# Variants of an antibody Fv against a plasmid maintenance system killer protein

The target, a plasmid maintenance system killer protein from Bacilli: MKLIYTNKTVKKQCTELRQAKKDFSDKIAVKLHQLINFLEAANSLASVTAFPKYHFHQLKGKRQGQFALDIDGRKSSYRLIVGFRDEDLEKVFPSPVEIEILKIEEVSNHYE

The starting Fv: VH: QITLKESGPTLVKPTQTLTLTCTVSGFSLSLFPVHWIRQPPGKALEWLGVILFGGETDYNAAFMSRLTITKDNSKNQVVLTMNNMDPVDTATYYCARLSSLTSSFVYWGQGTLVTVSS VL: DIQMTQSPSSLSASVGDRVTITCKASQDNGQYVAWYQQKPGKAPKLLIYDDDKRQTGVPDRFSGSGYGTDFTFTISSLQPEDIATYFCQQKYGNGYTFGQGTKLEIK

Backbone model:
């Protein structure tokens, strides 16, 4: 998928392994970069939703309209927070094969 | 076409409660947040708050004690309520929506000037 | 809180001139800056997002850049229709902070 980073902090964390190791543990940094490589290689959101390891799900509360992927499994509190283009939001669940652009918004250590 | 339009009173007396309605078209309030932003004459824009698609709100700390944002998804309406109006609250009030690709305010209402005077 | 300090506060230039406006953030919060144009009596119009990307339909003469806390907006060749107020914007927490604006006049 085409990845759009919504801020400079998350862009550095996801594209520069040294920055990810500085901001997180070495383990989390490697897991984050594995997830980013998977997302870049995926043809559409359908490949992401079909891959249970990352547990794609919708967020609630103050993060409504955002979605999450597990970085280091369900027991870890680390999540990659993602979003979509306006025209794609209605397609996320009924037609994920049509979605080829993913917004990367935050690496969060606070599961909600 | 995505549109937003503000409506409500243009003149409010000090201490009164302002109620403005934003009517939206071309998108669903169940999918998109709506923001309120104001501009005092000749001054900078001030972000007031947001209502998220699930109904949760965030407010600017400077206004949160007297500001309420509500909505009705079926009516395509977002309502700003601001208590205890003062002459310094004289401004053009906008409702606005981000473009989720740009994370910036692409869609604005035309604005409504609210004057607070005796 | 983050503050966006814009300079100059007003600017007068001739058609065809290169115009530069700066915006300085009080701290580096790792956020991009957006630039808006506002004509009298009108809502703001987004010109530049993510520091340096033009919004759809915005002419090539408008550009932006940013490093750390310093952000620059440029009009490469000023046109008569560019009379407006220009301002920067940055996200802070779940809210937004706007620069005070630069009033651009053409002589």

The site combined an N-terminal stretch of the target, from Ile4 to Lys11, with a loop around Gly61, Lys62 and Gln64, the segment from Phe84 to Leu89, and Lys103 on a strand. In the starting design, CDR-L1 and CDR-L2 met the N-terminal stretch, CDR-H2 lay against the Lys62 loop, CDR-H1 covered Asp86 and Leu89, and CDR-H3 reached Arg85, Asp86 and Lys103.

Binder residues carry H: or L: for the heavy or light chain, and target residues have no prefix. Numbering is sequential along each chain and follows no antibody scheme. All structures and effects on binding were computed by a predictive model, and none was measured. Each round began from the running best and was compared with it.

## CDR-H3 and the loops around it

Round 1 combined H:L101Q + L:D51M. H:Leu101 in CDR-H3 had only grazed Ile4 and Lys103, while L:Asp51 in CDR-L2 had formed a salt bridge with Lys8. Predicted binding was weaker, so the starting design stayed. The variant could not be placed reliably on the target. Methionine cannot pair with a lysine's charge, which makes the salt bridge the likelier cause, but the two substitutions were not separated.

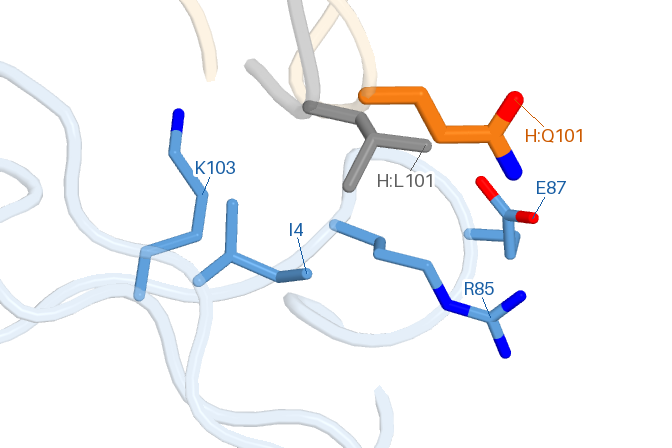
H:L101Q is shown with the old side chain in gray, the new one in orange, and target residues Ile4, Arg85, Glu87 and Lys103 in blue. Only one of the repeated predictions is pictured each time, with dashes for its possible hydrogen bonds; the text follows the consensus of the predictions, so the two can differ.

Round 2 made H:G54S + H:S99N at two peripheral positions, where H:Gly54 had brushed Gln64 and H:Ser99 had brushed Asp86. The pair was predicted to bind more tightly and became the running best. H:Ser54 still made only glancing contact with Gln64, and H:Asn99 had no consistent partner on the target. The contacts did not explain the gain, and this round alone could not assign it to either substitution.

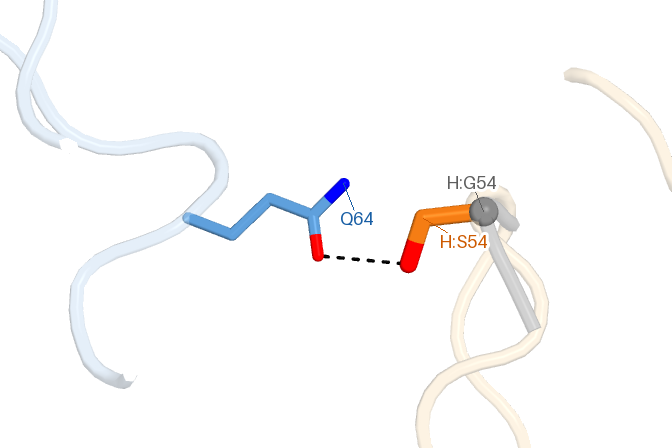
H:G54S is shown beside target Gln64.

Round 3 tried H:S100L in CDR-H3. In the running best, H:Ser100 lay against Arg85 and Asp86, hydrogen-bonded to Glu87, and bonded through its backbone to Lys103. Predicted binding was much weaker with leucine, and no dependable pose emerged. A larger, nonpolar side chain with no hydroxyl was probably a poor match for this cluster of charged residues.

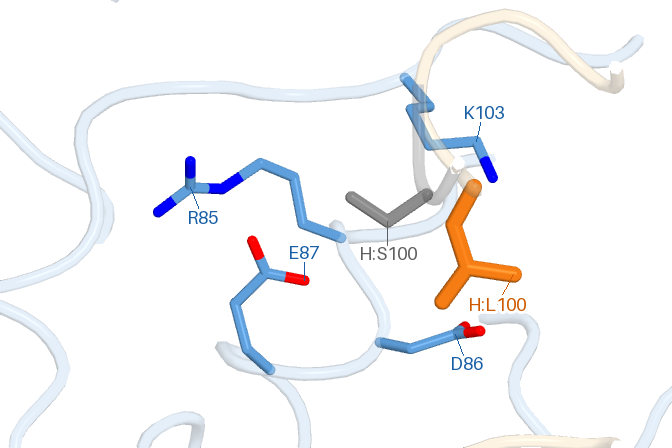
H:S100L is shown among target Arg85, Asp86, Glu87 and Lys103.

Round 4 introduced L:G30Y in CDR-L1, where the glycine had made a backbone-to-backbone hydrogen bond with Lys8. The substitution was predicted to be very harmful. The position of the Fv became uncertain, so the tyrosine's contacts could not be read. Pairing two backbones requires a close approach, which glycine's small size and conformational freedom may have eased.

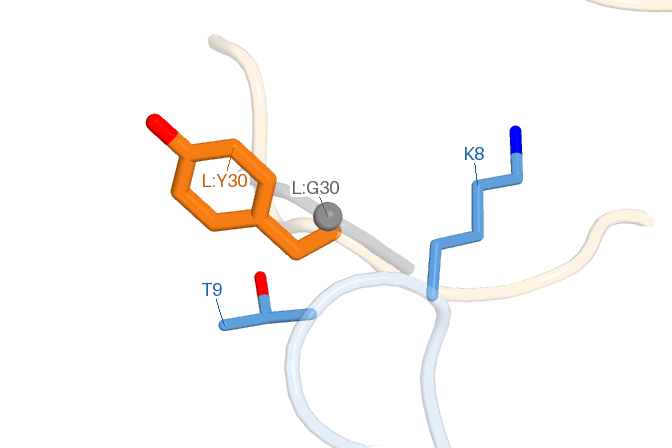
L:G30Y is shown next to target Lys8 and Thr9.

Round 5 paired H:F53V + H:S100G. H:Phe53 in CDR-H2 had rested on Gly65 and Leu89, and H:Ser100 had contacted Arg85, Asp86, Glu87 and Lys103. This variant was predicted to bind far more weakly, and it had no well-defined placement. Removing the ring could have cost packing and removing the hydroxyl a hydrogen bond, but their shares could not be told apart.

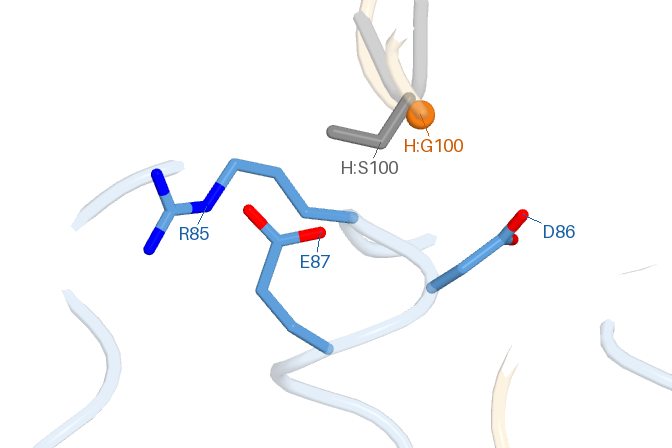
H:S100G is shown with target Arg85, Asp86 and Glu87.

Round 6 altered both chains with H:S100Y + L:Y32M. The serine had the same polar contacts as before, and the ring of L:Tyr32 had lain along Thr6, Asn7 and Lys8. Predicted binding fell sharply, leaving the round 2 design as the running best. There was no trustworthy pose to inspect. Crowding near Asp86, loss of a flat surface against the N-terminal stretch, or both could have been responsible.

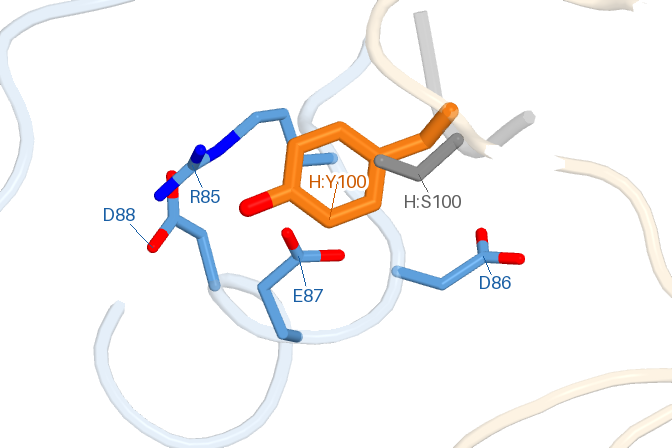
H:S100Y is shown with target Arg85, Asp86, Glu87 and Asp88.

## CDR-H2 and the Lys62 loop

Round 7 made H:L52Y. The leucine had touched Lys62 in the starting design but had no stable target contact in the running best. Predicted binding was much stronger, and the tyrosine was carried forward. H:Tyr52 packed against Lys62, H:Ser54 settled onto Gly61 and hydrogen-bonded to its backbone, and H:Phe32 gained contact with Leu89. In exchange, H:Phe53 left Leu89 and H:Ser100 lost its bond to Glu87. An aromatic ring makes a good platform for the long aliphatic part of a lysine, and here it probably helped seat the whole loop.

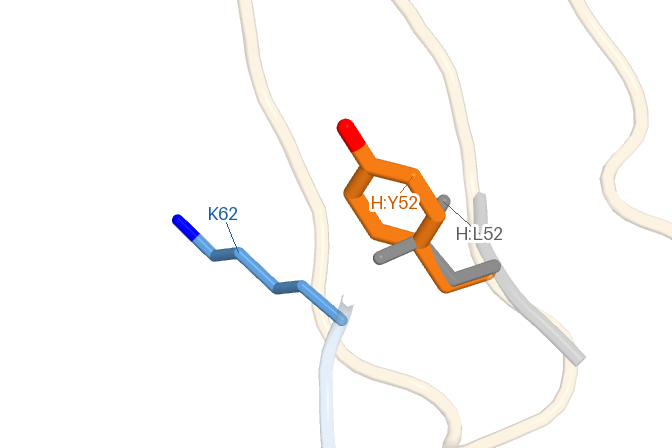
H:L52Y is shown beside target Lys62.

Round 8 reversed a charge with H:D58K. H:Asp58 had both packed against Lys62 and formed a salt bridge with it. The variant was predicted to bind much more weakly. H:Lys58 found no lasting partner, and three contacts gained in round 7 disappeared: H:Tyr52 with Lys62, H:Phe32 with Leu89, and the hydrogen bond from H:Ser54 to Gly61. The aspartate had probably held Lys62 where the tyrosine could reach it, which a like charge would not do.

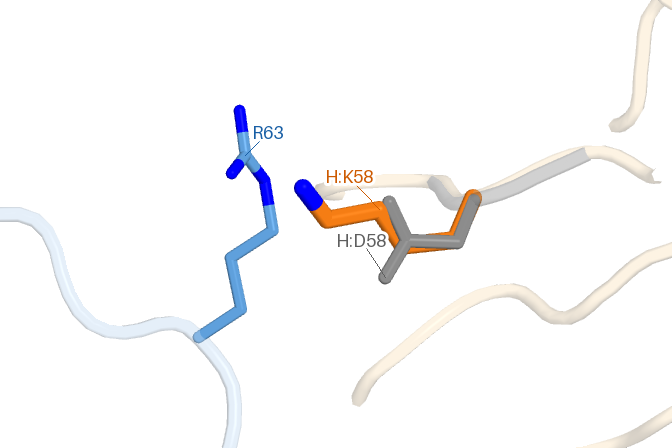
H:D58K is shown with target Arg63.

## CDR-L1 and the edge of CDR-H3

Round 9 put L:Y32R in place of the ring that covered Thr6, Asn7 and Lys8. Predicted binding was far weaker, and the complex could not be modelled with confidence. Arginine would have given up the aromatic packing while bringing a positive charge near Lys8. Together with the methionine in round 6, this suggested that the ring mattered, although only the arginine was tested alone.

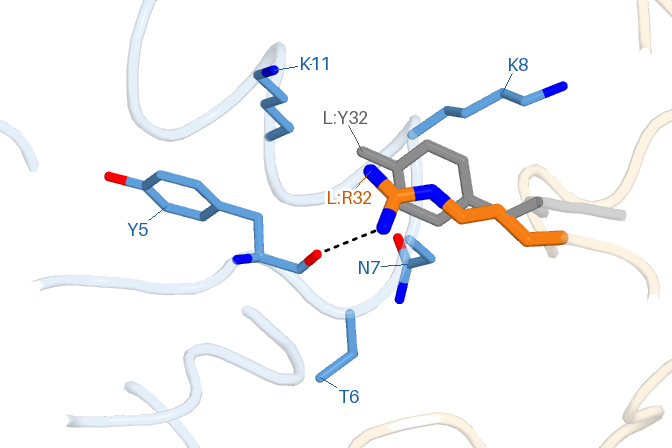
L:Y32R is shown with target Tyr5, Thr6, Asn7, Lys8 and Lys11.

Round 10 applied H:N99S, restoring the starting residue where the asparagine only skimmed Asp86. The reversion was predicted to be harmful, so H:Asn99 stayed. Serine touched Asp86 just as lightly, but its neighbour H:Ser100 no longer packed against Arg85. This isolated one half of round 2 and indicated that the asparagine contributed, perhaps by shaping CDR-H3.

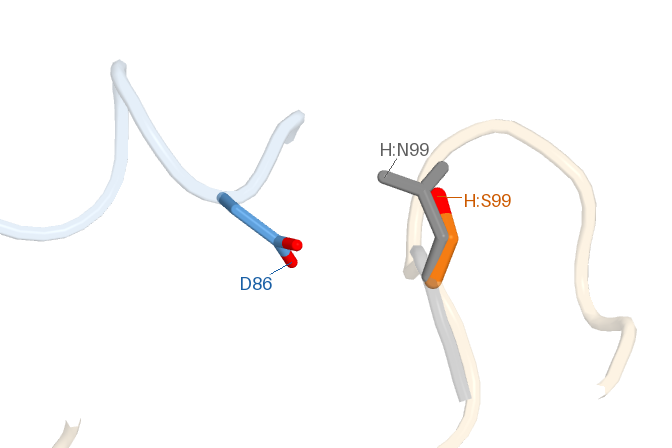
H:N99S is shown near target Asp86.

Round 11 tested L:G30R, at a glycine whose backbone now bonded to those of both Lys8 and Thr9. Much weaker binding was predicted. L:Arg30 kept the bond to Lys8 and leaned on Thr9, but the backbone bond to Thr9 was gone. As with tyrosine, a side chain here seemed to interfere with the close fit of the two main chains, and the added packing did not compensate.

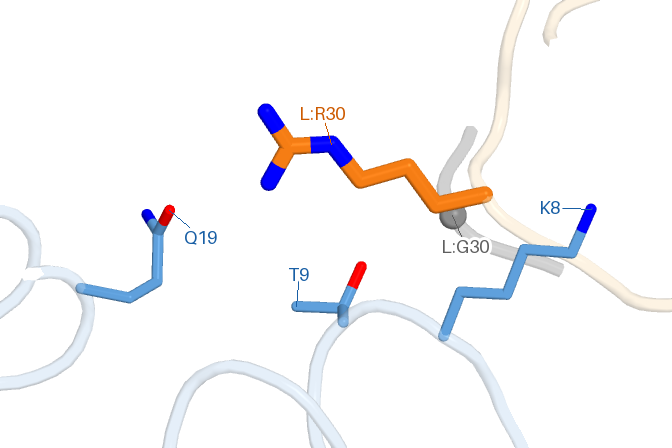
L:G30R is shown with target Lys8, Thr9 and Gln19.

## The heavy chain between Lys62 and Asp86

Round 12 used H:D58Y to exchange the salt-bridge partner of Lys62 for a neutral aromatic residue. It was predicted to be strongly harmful. H:Tyr58 hydrogen-bonded to the backbone of Lys62, and H:Ser100 gained packing against Asp86, yet the same three contacts vanished as in round 8. Since a neutral and a positive replacement shared these losses, the missing carboxylate was the likely common cause.

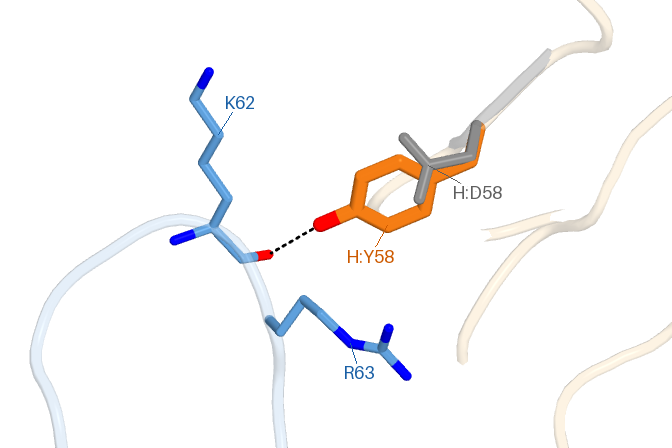
H:D58Y is shown beside target Lys62 and Arg63.

Round 13 joined H:F53H + H:S100Q. By now H:Phe53 lay on Gln64 and Gly65, while H:Ser100 packed against Arg85, bonded to Asp86 through both side chain and backbone, and made a backbone bond to Lys103. Predicted binding dropped steeply. H:His53 merely grazed Asp86 and Leu89. H:Gln100 touched Arg85 and Asp86 and bonded to Glu87 and the Asp86 backbone, but no longer to Lys103. The three contacts lost in rounds 8 and 12 were lost again, so one or both substitutions had probably shifted the heavy chain on the target.

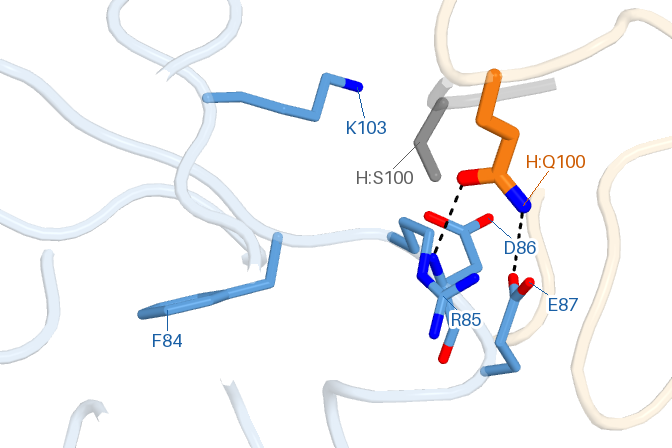
H:S100Q is shown among target Phe84, Arg85, Asp86, Glu87 and Lys103.

Round 14 lengthened a side chain by one methylene with H:N99Q, where the asparagine had been in faint contact with Asp86. The variant was predicted to bind far more weakly. H:Gln99 made no persistent target contact. H:Ser54 moved from packing on Gly61 to Gln64 and H:Leu101 gained Lys103, while H:Phe32 lost Leu89 and H:Ser100 lost Arg85. That last contact had also gone with serine at H:99, which suggested that asparagine supported the loop in a way that neither the shorter nor the longer residue did.

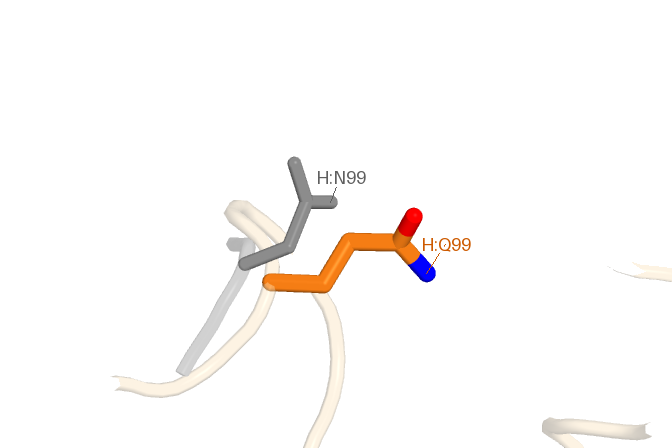
H:N99Q is shown with no target residue near enough to draw.

## CDR-H3 with CDR-H1 and CDR-L1

Round 15 made H:S30T + H:S100G. H:Ser30 in CDR-H1 had no regular target contact, whereas H:Ser100 engaged Arg85, Asp86 and Lys103. Predicted binding was weaker. H:Thr30 just reached Gln64, and H:Gly100 kept the backbone bonds to Asp86 and Lys103 but lacked the side-chain bond and the packing against Arg85. The surviving bonds may explain why the penalty was smaller than in the earlier rounds involving H:Ser100, though the threonine's part was unknown.

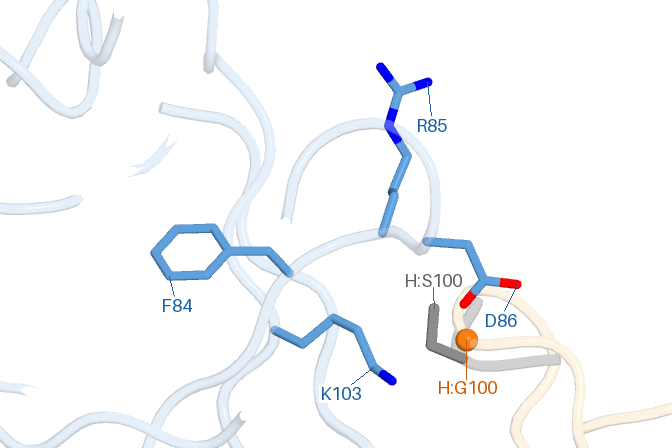
H:S100G is shown with target Phe84, Arg85, Asp86 and Lys103.

Round 16 combined H:S100G + L:G30S, changing the same serine along with the glycine that bonded to the backbones of Lys8 and Thr9. This pair was predicted to be very harmful and gave no reliable pose. Because H:S100G had been less costly with its round 15 partner, the comparison hinted that even a small side chain at L:30 was unfavorable. Disturbing both chains at once may also have compounded the loss.

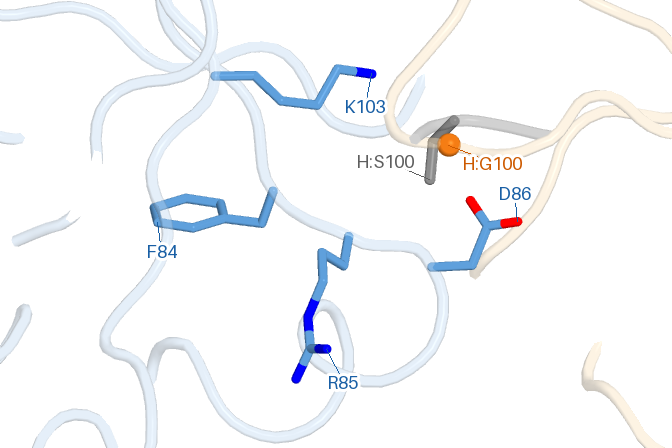
H:S100G from this pair is shown beside target Phe84, Arg85, Asp86 and Lys103.

## The tip of CDR-H2

Round 17 introduced H:F53P, replacing the ring that lay against Gln64 and Gly65. The proline was predicted to be helpful, and this variant became the running best. H:Pro53 packed against Gln64 alone, and H:Asp58 lost its packing against Lys62 while keeping the salt bridge. Those changes did not account for the gain. Proline restricts the backbone and may have steadied the turn between H:Tyr52 and H:Ser54. A large ring was evidently dispensable here, and the earlier valine and histidine had only been tried alongside substitutions of H:Ser100.

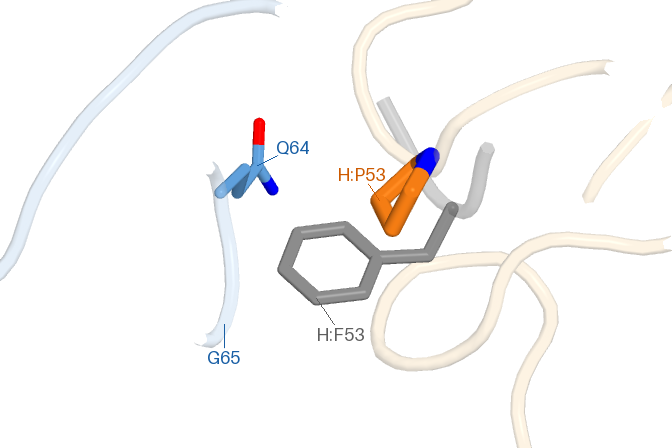
H:F53P is shown with target Gln64 and Gly65.

Round 18 made H:Y52F, taking the hydroxyl off the ring that lay against Lys62. The variant was predicted to bind more weakly, and the tyrosine was retained. H:Phe52 still packed against Lys62, but H:Ser103 in CDR-H3 lost its hydrogen bond to target Lys103. Ring packing therefore seemed to be only part of tyrosine's advantage. The hydroxyl may have helped position the loops, although no direct bond from it to the target was seen.

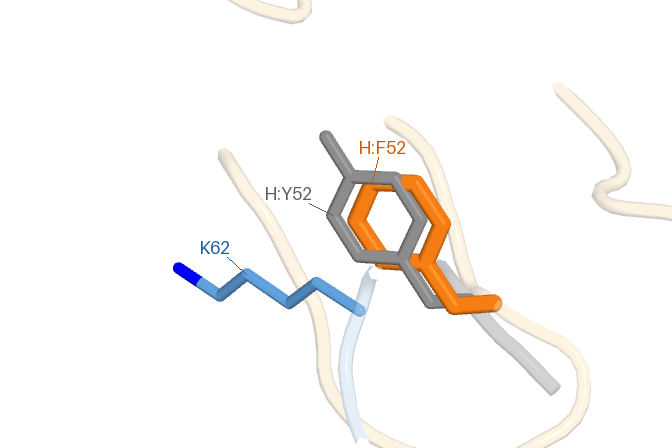
H:Y52F is shown next to target Lys62.

## The whole interface

The best design of the series came from round 17: VH: QITLKESGPTLVKPTQTLTLTCTVSGFSLSLFPVHWIRQPPGKALEWLGVIYPSGETDYNAAFMSRLTITKDNSKNQVVLTMNNMDPVDTATYYCARLNSLTSSFVYWGQGTLVTVSS VL: DIQMTQSPSSLSASVGDRVTITCKASQDNGQYVAWYQQKPGKAPKLLIYDDDKRQTGVPDRFSGSGYGTDFTFTISSLQPEDIATYFCQQKYGNGYTFGQGTKLEIK

It carried H:L52Y + H:F53P + H:G54S + H:S99N, with the light chain unchanged. Its interface was modelled with confidence, and it was predicted to bind much more tightly than the starting design.

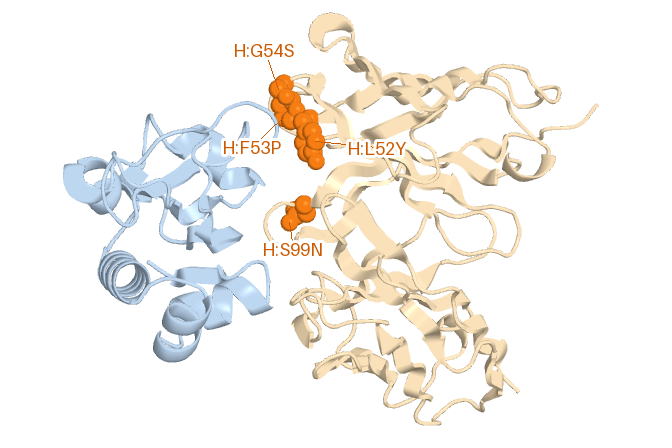
The final complex is shown with the target in pale blue, the binder in pale orange, and the side chains that differ from the start as orange spheres.

At the Lys62 loop, the predictions favored an aromatic ring at H:52, preferably tyrosine, and a carboxylate at H:58 to pair with the lysine. Proline was preferred to phenylalanine at H:53. H:Ser54 and H:Glu56 supplied hydrogen bonds to the target's backbone, though neither was tested alone.

Around Asp86 and Lys103, they favored a small hydroxyl-bearing residue at H:100, with asparagine beside it at H:99. The salt bridge from H:Arg97 to Asp86, the packing of H:Phe32 against Asp86 and Leu89, and the bond from H:Ser103 to Lys103 completed this patch, but those positions were never varied.

At the N-terminal stretch, they favored glycine at L:30 for backbone pairing, tyrosine at L:32 for packing, and probably an acid at L:51 opposite Lys8. The changes to avoid, according to these predictions, were added bulk at H:100 or L:30, loss of the acid at H:58 or the ring at L:32, a longer or shorter side chain at H:99, and positive charges facing Lys8 or Lys62.